The target is a cupin domain-containing protein from an unclassified Arthrobacter, possibly a single domain of it: MDAFFRDEGNVEEERWNDPLRGNIGFRTLLGDTPGTDSFVTGTARLPVGGLLALHRHFPPETYYVLEGRGVVTVSGVEQDVAAGSSVYIRGNAIHGIRNTGSETLRFFYALAADKFDDIDYQFLEVETDTG

The starting binder is a nanobody, numbered sequentially along its chain: QVQLVESGGGSVQAGGSLRLSCAASGYTNDIYAMAWFRQAPGKGDERVAVILPNTDLTNYADSVKGRFTISQDNAKNTVYLQMNSLKPEDTALYYCASFDRRANTLEWDNWGQGTQVTVSS

The predicted pose of the binder on its target:
């Protein structure tokens, strides 16, 4: 298959909402089914007060902010972002993004990976109790 | 460097309550998360509760949910653990940890020495 087409409005939003991953909704647009050759892409939204918690993964990533404003942290360095901001995140860099505005923060993301399910998201130590 | 000092431990009968404090000092502006852990004799460490100070997000181990509450003092770099309805099984060394947003690994990078909690029948 040489091309695959997906409209954002036709993709069901997935959500993470816990202190270890944050409060974020996202839609994987490319790189779910079918997989791709090196492009997992999607859109994400952070409600007011929402965030994607600090984490890392092997693929490098880029963000492009569509709406709202926030702060991106990469390797401990914070940078203000707003609509039109572009961010490069080197593979395995610890990073996150939080909404600092009064409106929803929406951004596009792209990961250098074939499939979303191939990406190992590592958040701050999440272990099951083995009492 | 962050230093963490716990207080508030002691002995109490089952059904009682204790409030632990964890005071952070030093370079605290970069603290991203704080947690309470406990270690009972002969058992591994258990993360009891976690809080992200810049947010209201908290999480609890199933063993303490509904009985323990983690909270913070907005101005004092101090995190509390309110422990209600204590059981003998809650007997452990309780210690706090912090995670610095500048850390090179996703591991808790500062630890306190702990405070002992003993719950008798």
């Amino acid at each position: 298959m040489d091309a695959f087409f997906r409209d954002e409005g036709n993709v069901e939003e997935e959500r993470w909402n816990d202190p270890l991953r944050g409060n974020i909704g996202f839609r994987t647009l490319l790189g779910d089914t079918p997989g791709t050759d090196s492009f997992v892409t999607g859109t994400a939204r952070l409600p007011v007060g929402g965030l994607l918690a600090l984490h890392r993964h092997f693929p490098p990533e880029t963000y492009y902010v569509l709406e709202g404003r926030g702060v991106v942290t990469v390797s401990g360095v914070e940078q203000d972002v707003a609509a039109g901001s572009s961010v490069y995140i080197r593979g395995n860099a610890i990073h996150g993004i939080r909404n600092t505005g009064s409106e929803t923060l929406r951004f596009f993301y792209a990961l250098a990976a074939d499939k979303f399910d191939d990406i190992d998201y590592q958040f701050l130590e999440v272990e099951t109790d083995t009492g | 460097q962050v230093q963490l000092v716990e207080s508030g431990g002691g002995s109490v009968q089952a059904g009682g309550s204790l409030r632990l404090s964890c005071a952070a000092s030093g370079y605290t502006n970069d603290i991203y998360a704080m947690a309470w852990f406990r270690q009972a004799p002969g058992k591994g460490d258990e993360r009891v509760a976690v809080i992200l100070p810049n947010t209201d997000l908290t999480n609890y181990a199933d063993s303490v949910k509904g009985r323990f509450t983690i909270s913070q003092d907005n101005a004092k770099n101090t995190v509390y653990l309110q422990m209600n309805s204590l059981k003998p099984e809650d007997t452990a060394l309780y210690y706090c940890a912090s995670f610095d947003r500048r850390a090179n690994t996703l591991e808790w990078d500062n630890w306190g020495q702990g405070t002992q909690v003993t719950v008798s029948s």

Its CDR2 loop gathers around target P19, while Y32 in CDR1 lies against target A53 and L54. In CDR3, R101 forms a salt bridge with target E78, L106 nestles among target H55, R56, I94 and Q122 to L124, and F99 and W108 flank target L124.

All structures and binding outcomes here are computed, and no experiment backs them. Each variant mutates the nanobody and is compared with the incumbent, the best design so far.

How does A33→G with T105→L fare?

Prediction: It ranks far lower. A33 in CDR1 only grazes target L124, and T105 in CDR3 grazes target I94. The variant has no reliable pose, and such light contacts do not explain why.

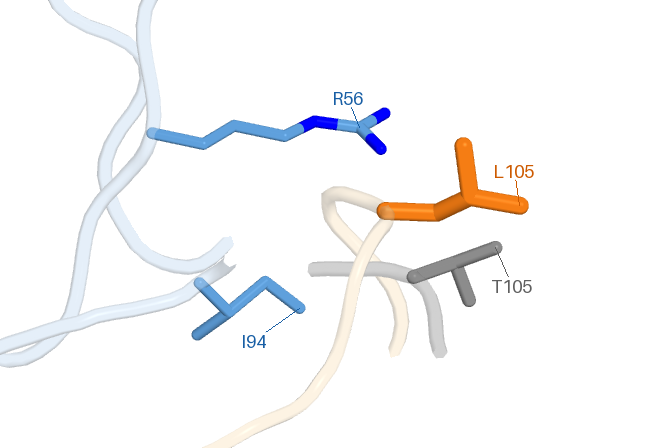
T105→L on the earlier pose near target R56 and I94, with the old side chain gray, the new orange and target residues blue. The close-ups each come from a single predicted structure, whose polar contacts are dashed; only those that persist from model to model count as bonds in the text.

What about L52→F, R101→G and L106→H?

Prediction: Binding is far less likely, by the model, which cannot place the variant confidently. Binder L52 grows beside target P19, glycine cannot bridge to target E78, and polar histidine replaces a well-enclosed leucine. Any of these could be responsible.

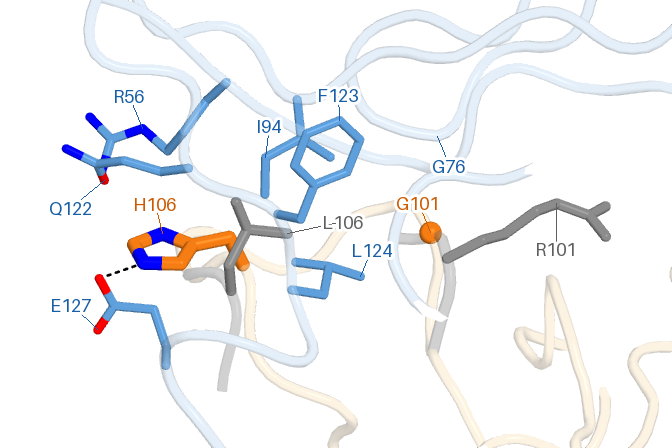
L106→H and R101→G with target R56, I94 and Q122 to L124.

How do L52→V and L106→T compare?

Prediction: They rank far lower, with no dependable pose. Both side chains are shorter and branch near the backbone, so they may fail to reach target P19 and fill the pocket by target I94.

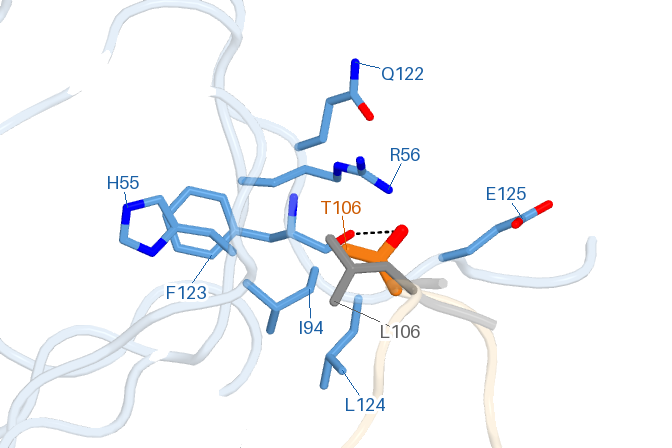
L106→T with target H55, R56, I94 and F123.

What follows from D30→E, F99→H and A103→S?

Prediction: The variant ranks higher and becomes the incumbent. E30 in CDR1 makes no lasting contact, H99 keeps phenylalanine's contact with target L124, and S103 in CDR3 brushes target L54, G76 and I94. Binder L52, R102 and N104 gain contacts with target L51, E78 and S75 respectively, while Y32 loses its hydrogen bond to target L54. The broader contact may help, but no single mutation can be credited.

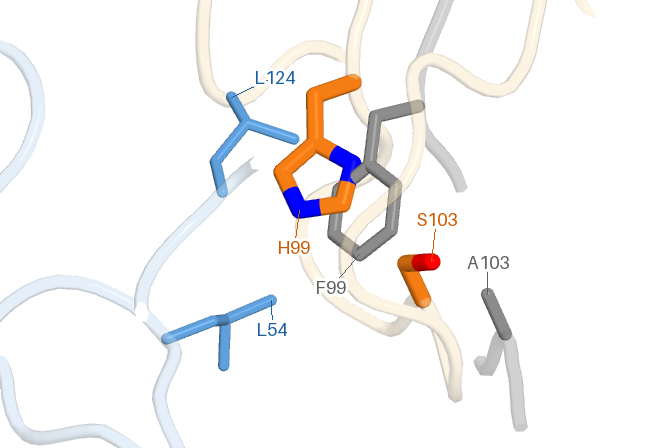
F99→H and A103→S with target L54 and L124.

How does T58→F with S103→Q do?

Prediction: By the model, it is much less likely to bind. Position 58 in CDR2 still only skims target P19, and Q103 brushes only target I94. Binder R101 and R102 stop packing against target E78, suggesting that added bulk displaces CDR3.

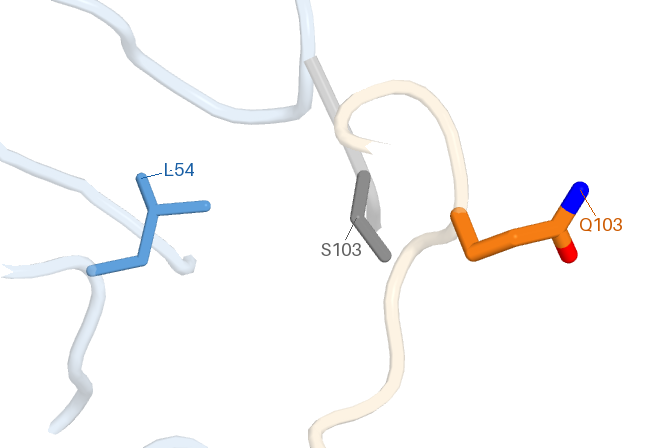
S103→Q near target L54.

What happens with R101→M and E107→G?

Prediction: The pair ranks lower. Methionine still touches target E78 but forms no salt bridge, and G107 grazes target E125 where glutamate grazed L124. Binder V50 and L52 also leave target P19. Either the lost charge pair or a glycine-loosened CDR3 could contribute.

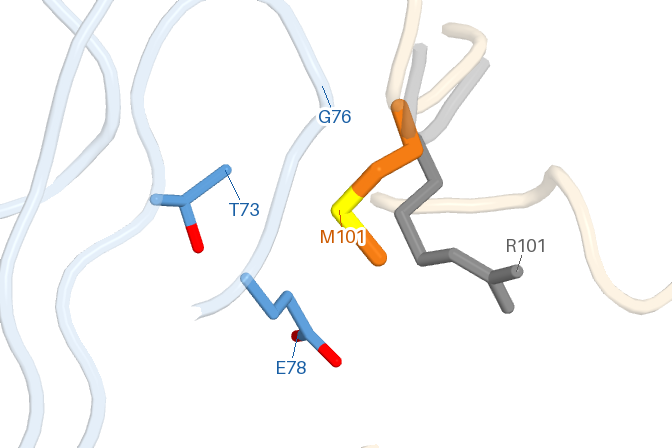
R101→M with target T73, G76 and E78, the old binder laid onto the new pose.

What of Y32→R, R101→F and L106→P?

Prediction: This variant falls far down the ranking, with no trustworthy pose. Arginine brings charge to nonpolar target L51 and A53, and phenylalanine cannot pair with target E78. Proline lacks the amide hydrogen that the L106 backbone may use in its bond to target E125.

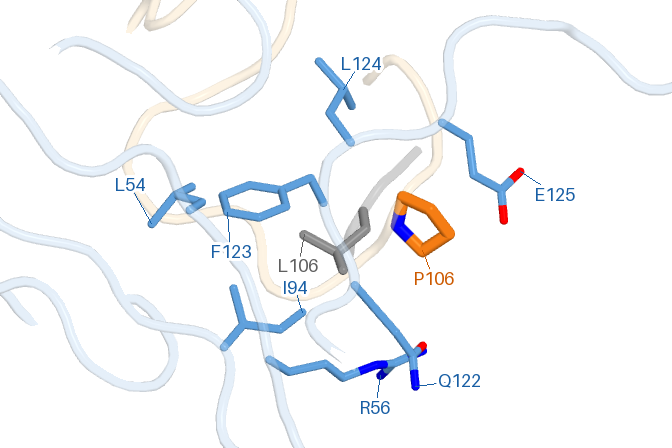
L106→P on the earlier pose with target L54, I94, F123 and E125.

Where do Y32→I and E107→H land?

Prediction: They land far below the incumbent, and the pose is uncertain. Branched isoleucine may fit target L51 and A53 poorly compared with tyrosine. E107 hardly touches target L124, so contacts say little about its share.

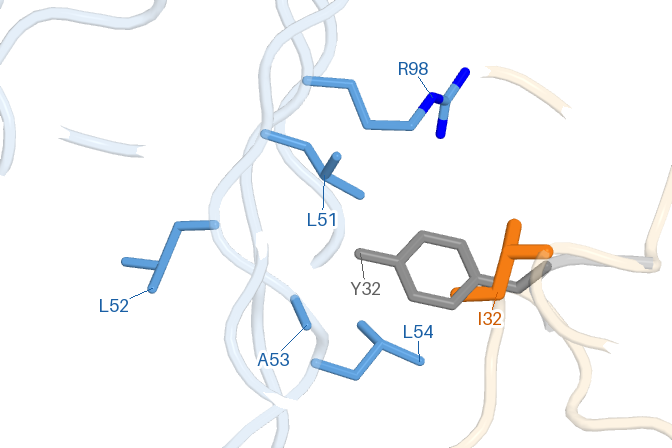
Y32→I on the earlier pose with target L51, A53 and L54.

How does the model judge T58→H with T105→Y?

Prediction: It finds binding far less likely and settles on no pose. The threonines merely brush target P19 and I94 respectively. Rings may crowd these edges or reshape the loops.

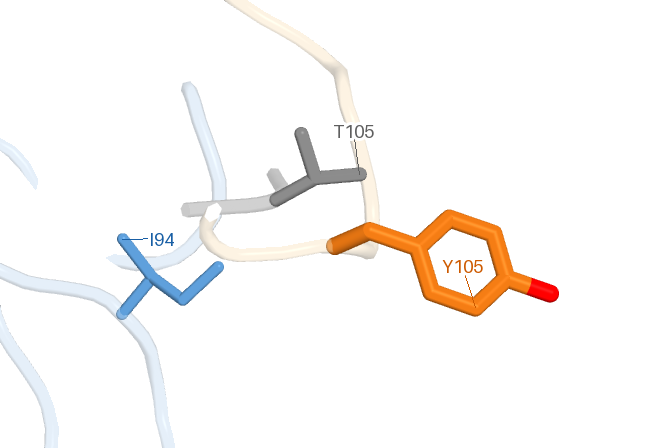
T105→Y beside target I94.

What comes of V50→L, L52→K and L106→F?

Prediction: The variant ranks much lower and cannot be placed reliably. In CDR2, the mutations add bulk and charge beside nonpolar target P19 and L51. Phenylalanine may also overfill the pocket that binder L106 occupies.

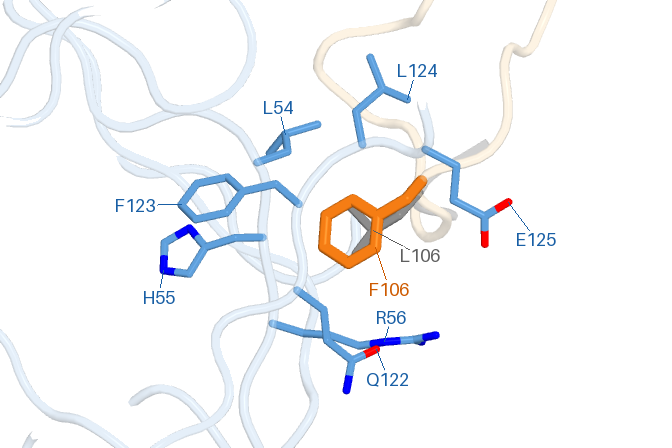
L106→F on the earlier pose with target L54, H55, R56 and F123.

How do L57→I, D100→I and R102→S perform?

Prediction: They rank lower. In CDR2, I57 keeps target P19 but trades D18 and G22 for L51. In CDR3, I100 loses a faint contact with target L54, and short S102 no longer reaches target E78. The pose shifts and binder N104 leaves target S75, so weaker CDR3 support is a plausible cause.

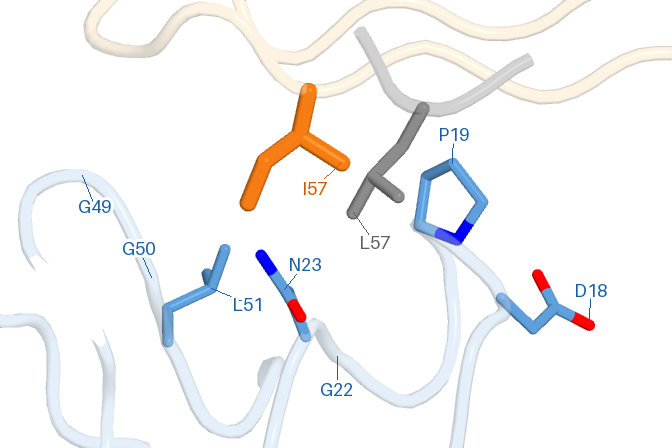
L57→I with target D18, P19, G22 and L51.

What about T55→L with H99→N?

Prediction: The model rates binding far less likely and offers no firm pose. T55 in CDR2 scarcely meets target G49. Asparagine removes the ring that lies against target L124, which may matter more.

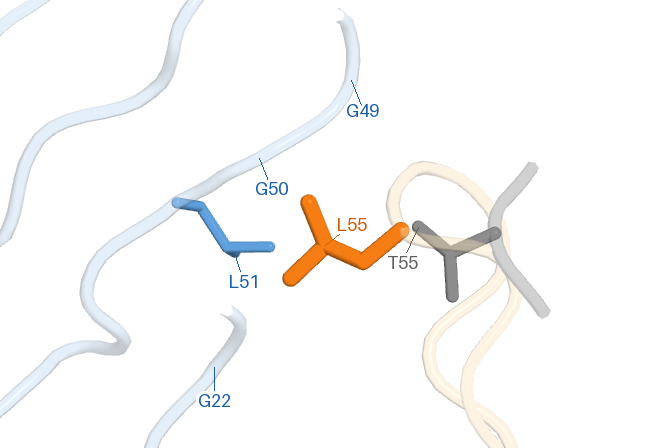
T55→L on the earlier pose near target G49, G50 and L51.

How do H99→L, R101→M and W108→Y rank?

Prediction: They rank far lower. L99 and Y108 both still touch target L124, but tryptophan's hydrogen bond to the target E125 backbone disappears. M101 meets target T73 and E78 without a salt bridge, and binder V50 and L52 leave target P19. The combined losses may loosen the fit.

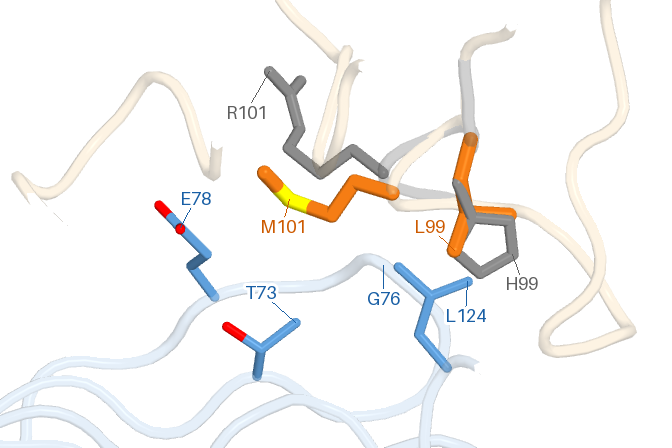
R101→M and H99→L with target T73, E78 and L124, the old binder laid onto the new pose.

What results from N104→H and L106→Y?

Prediction: Binding becomes much less likely, by the model, and no convincing pose emerges. Histidine enlarges the CDR3 residue against target S75, and tyrosine may be too large and polar for leucine's place between target I94 and F123.

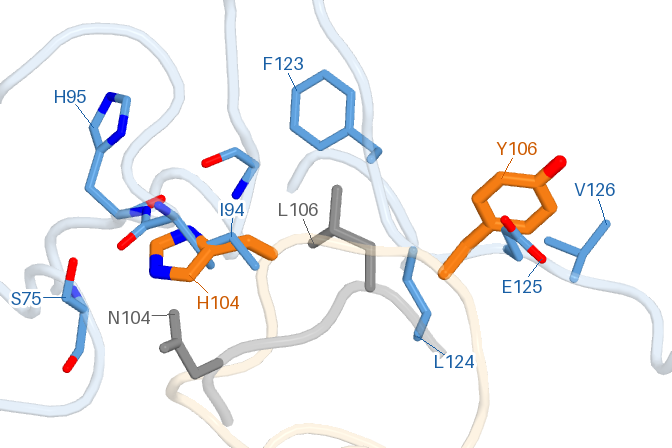
L106→Y and N104→H on the earlier pose with target S75, I94 and F123.

How does Y32→Q with R101→M fare?

Prediction: It ranks higher and takes over as incumbent. Q32 keeps target A53, gives up L51 and hydrogen-bonds to the L54 backbone. M101 loses the salt bridge to target E78 but packs against target R98, whose positive charge lay close to the arginine's. Relieving that repulsion may help. However, R101→M also appears in two lower-ranked variants, where it stays on target E78, so any benefit seems to depend on context.

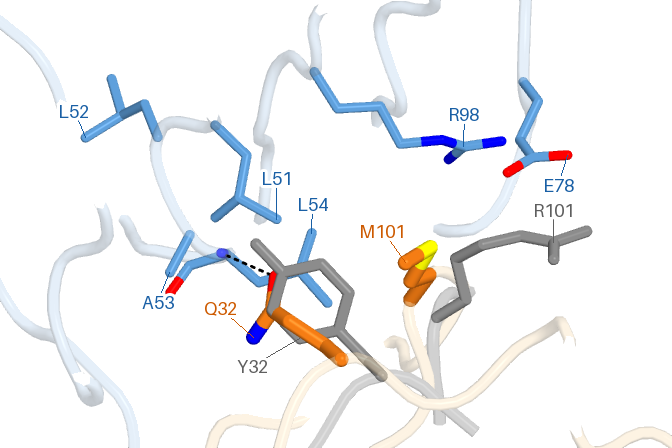
Y32→Q and R101→M with target A53, L54, E78 and R98.

What about R102→S with T105→I?

Prediction: The pair ranks far lower, with no credible pose. Serine removes the remaining arginine contact with target E78, and isoleucine adds nonpolar bulk near target I94. Their effects cannot be separated.

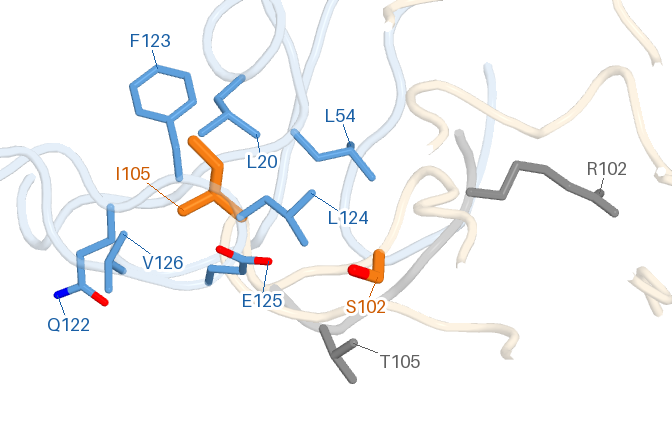
T105→I and R102→S on the earlier pose, with target L54, F123 and L124.

How do I31→L and P53→I do?

Prediction: The variant is more likely to bind, by the model, and becomes the incumbent. Neither position, in CDR1 and CDR2 respectively, touches the target steadily before or after, so contacts do not explain the gain. A change in loop shape is possible.

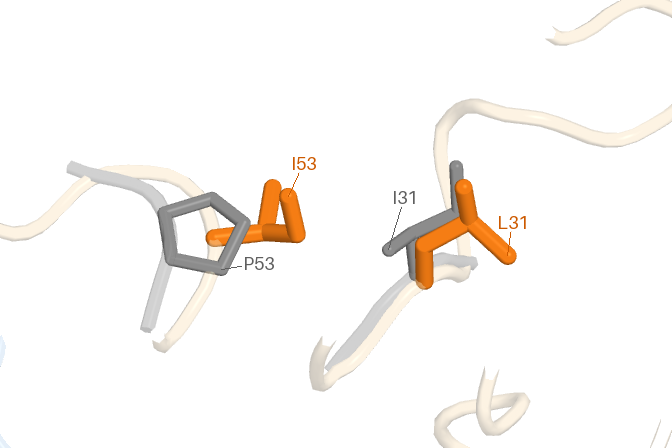
I31→L and P53→I, with no target residue close enough to draw.

This incumbent is the best overall, ranking far above the start with a confidently predicted interface. It carries D30→E, I31→L, Y32→Q, P53→I, F99→H, R101→M and A103→S: QVQLVESGGGSVQAGGSLRLSCAASGYTNELQAMAWFRQAPGKGDERVAVILINTDLTNYADSVKGRFTISQDNAKNTVYLQMNSLKPEDTALYYCASHDMRSNTLEWDNWGQGTQVTVSS

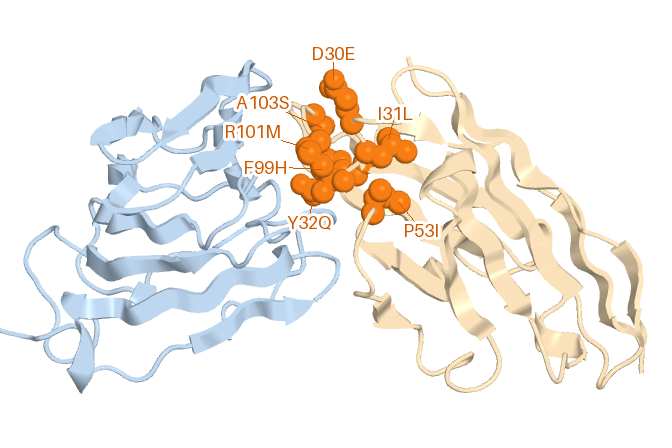
The final complex, with the target pale blue, the binder pale orange and mutated side chains as orange spheres.

The predictions favor leucine at binder position 106, enclosed by target L54 to R56, I94, Q122 and F123, with its backbone bonded to target E125. They favor nonpolar V50, L52 and L57 around target P19, and the rings of H99 and W108 against target L124. At the polar edges, the favored set is Q32 bonding to the target L54 backbone, uncharged M101 against target R98, long R102 reaching target E78 and compact N104 at target S75.

The changes to avoid are replacing binder L106 or L52, shortening R102, and enlarging T58 or T105. Every variant with one of these ranks lower, though each carries other mutations too, so none is isolated as the cause.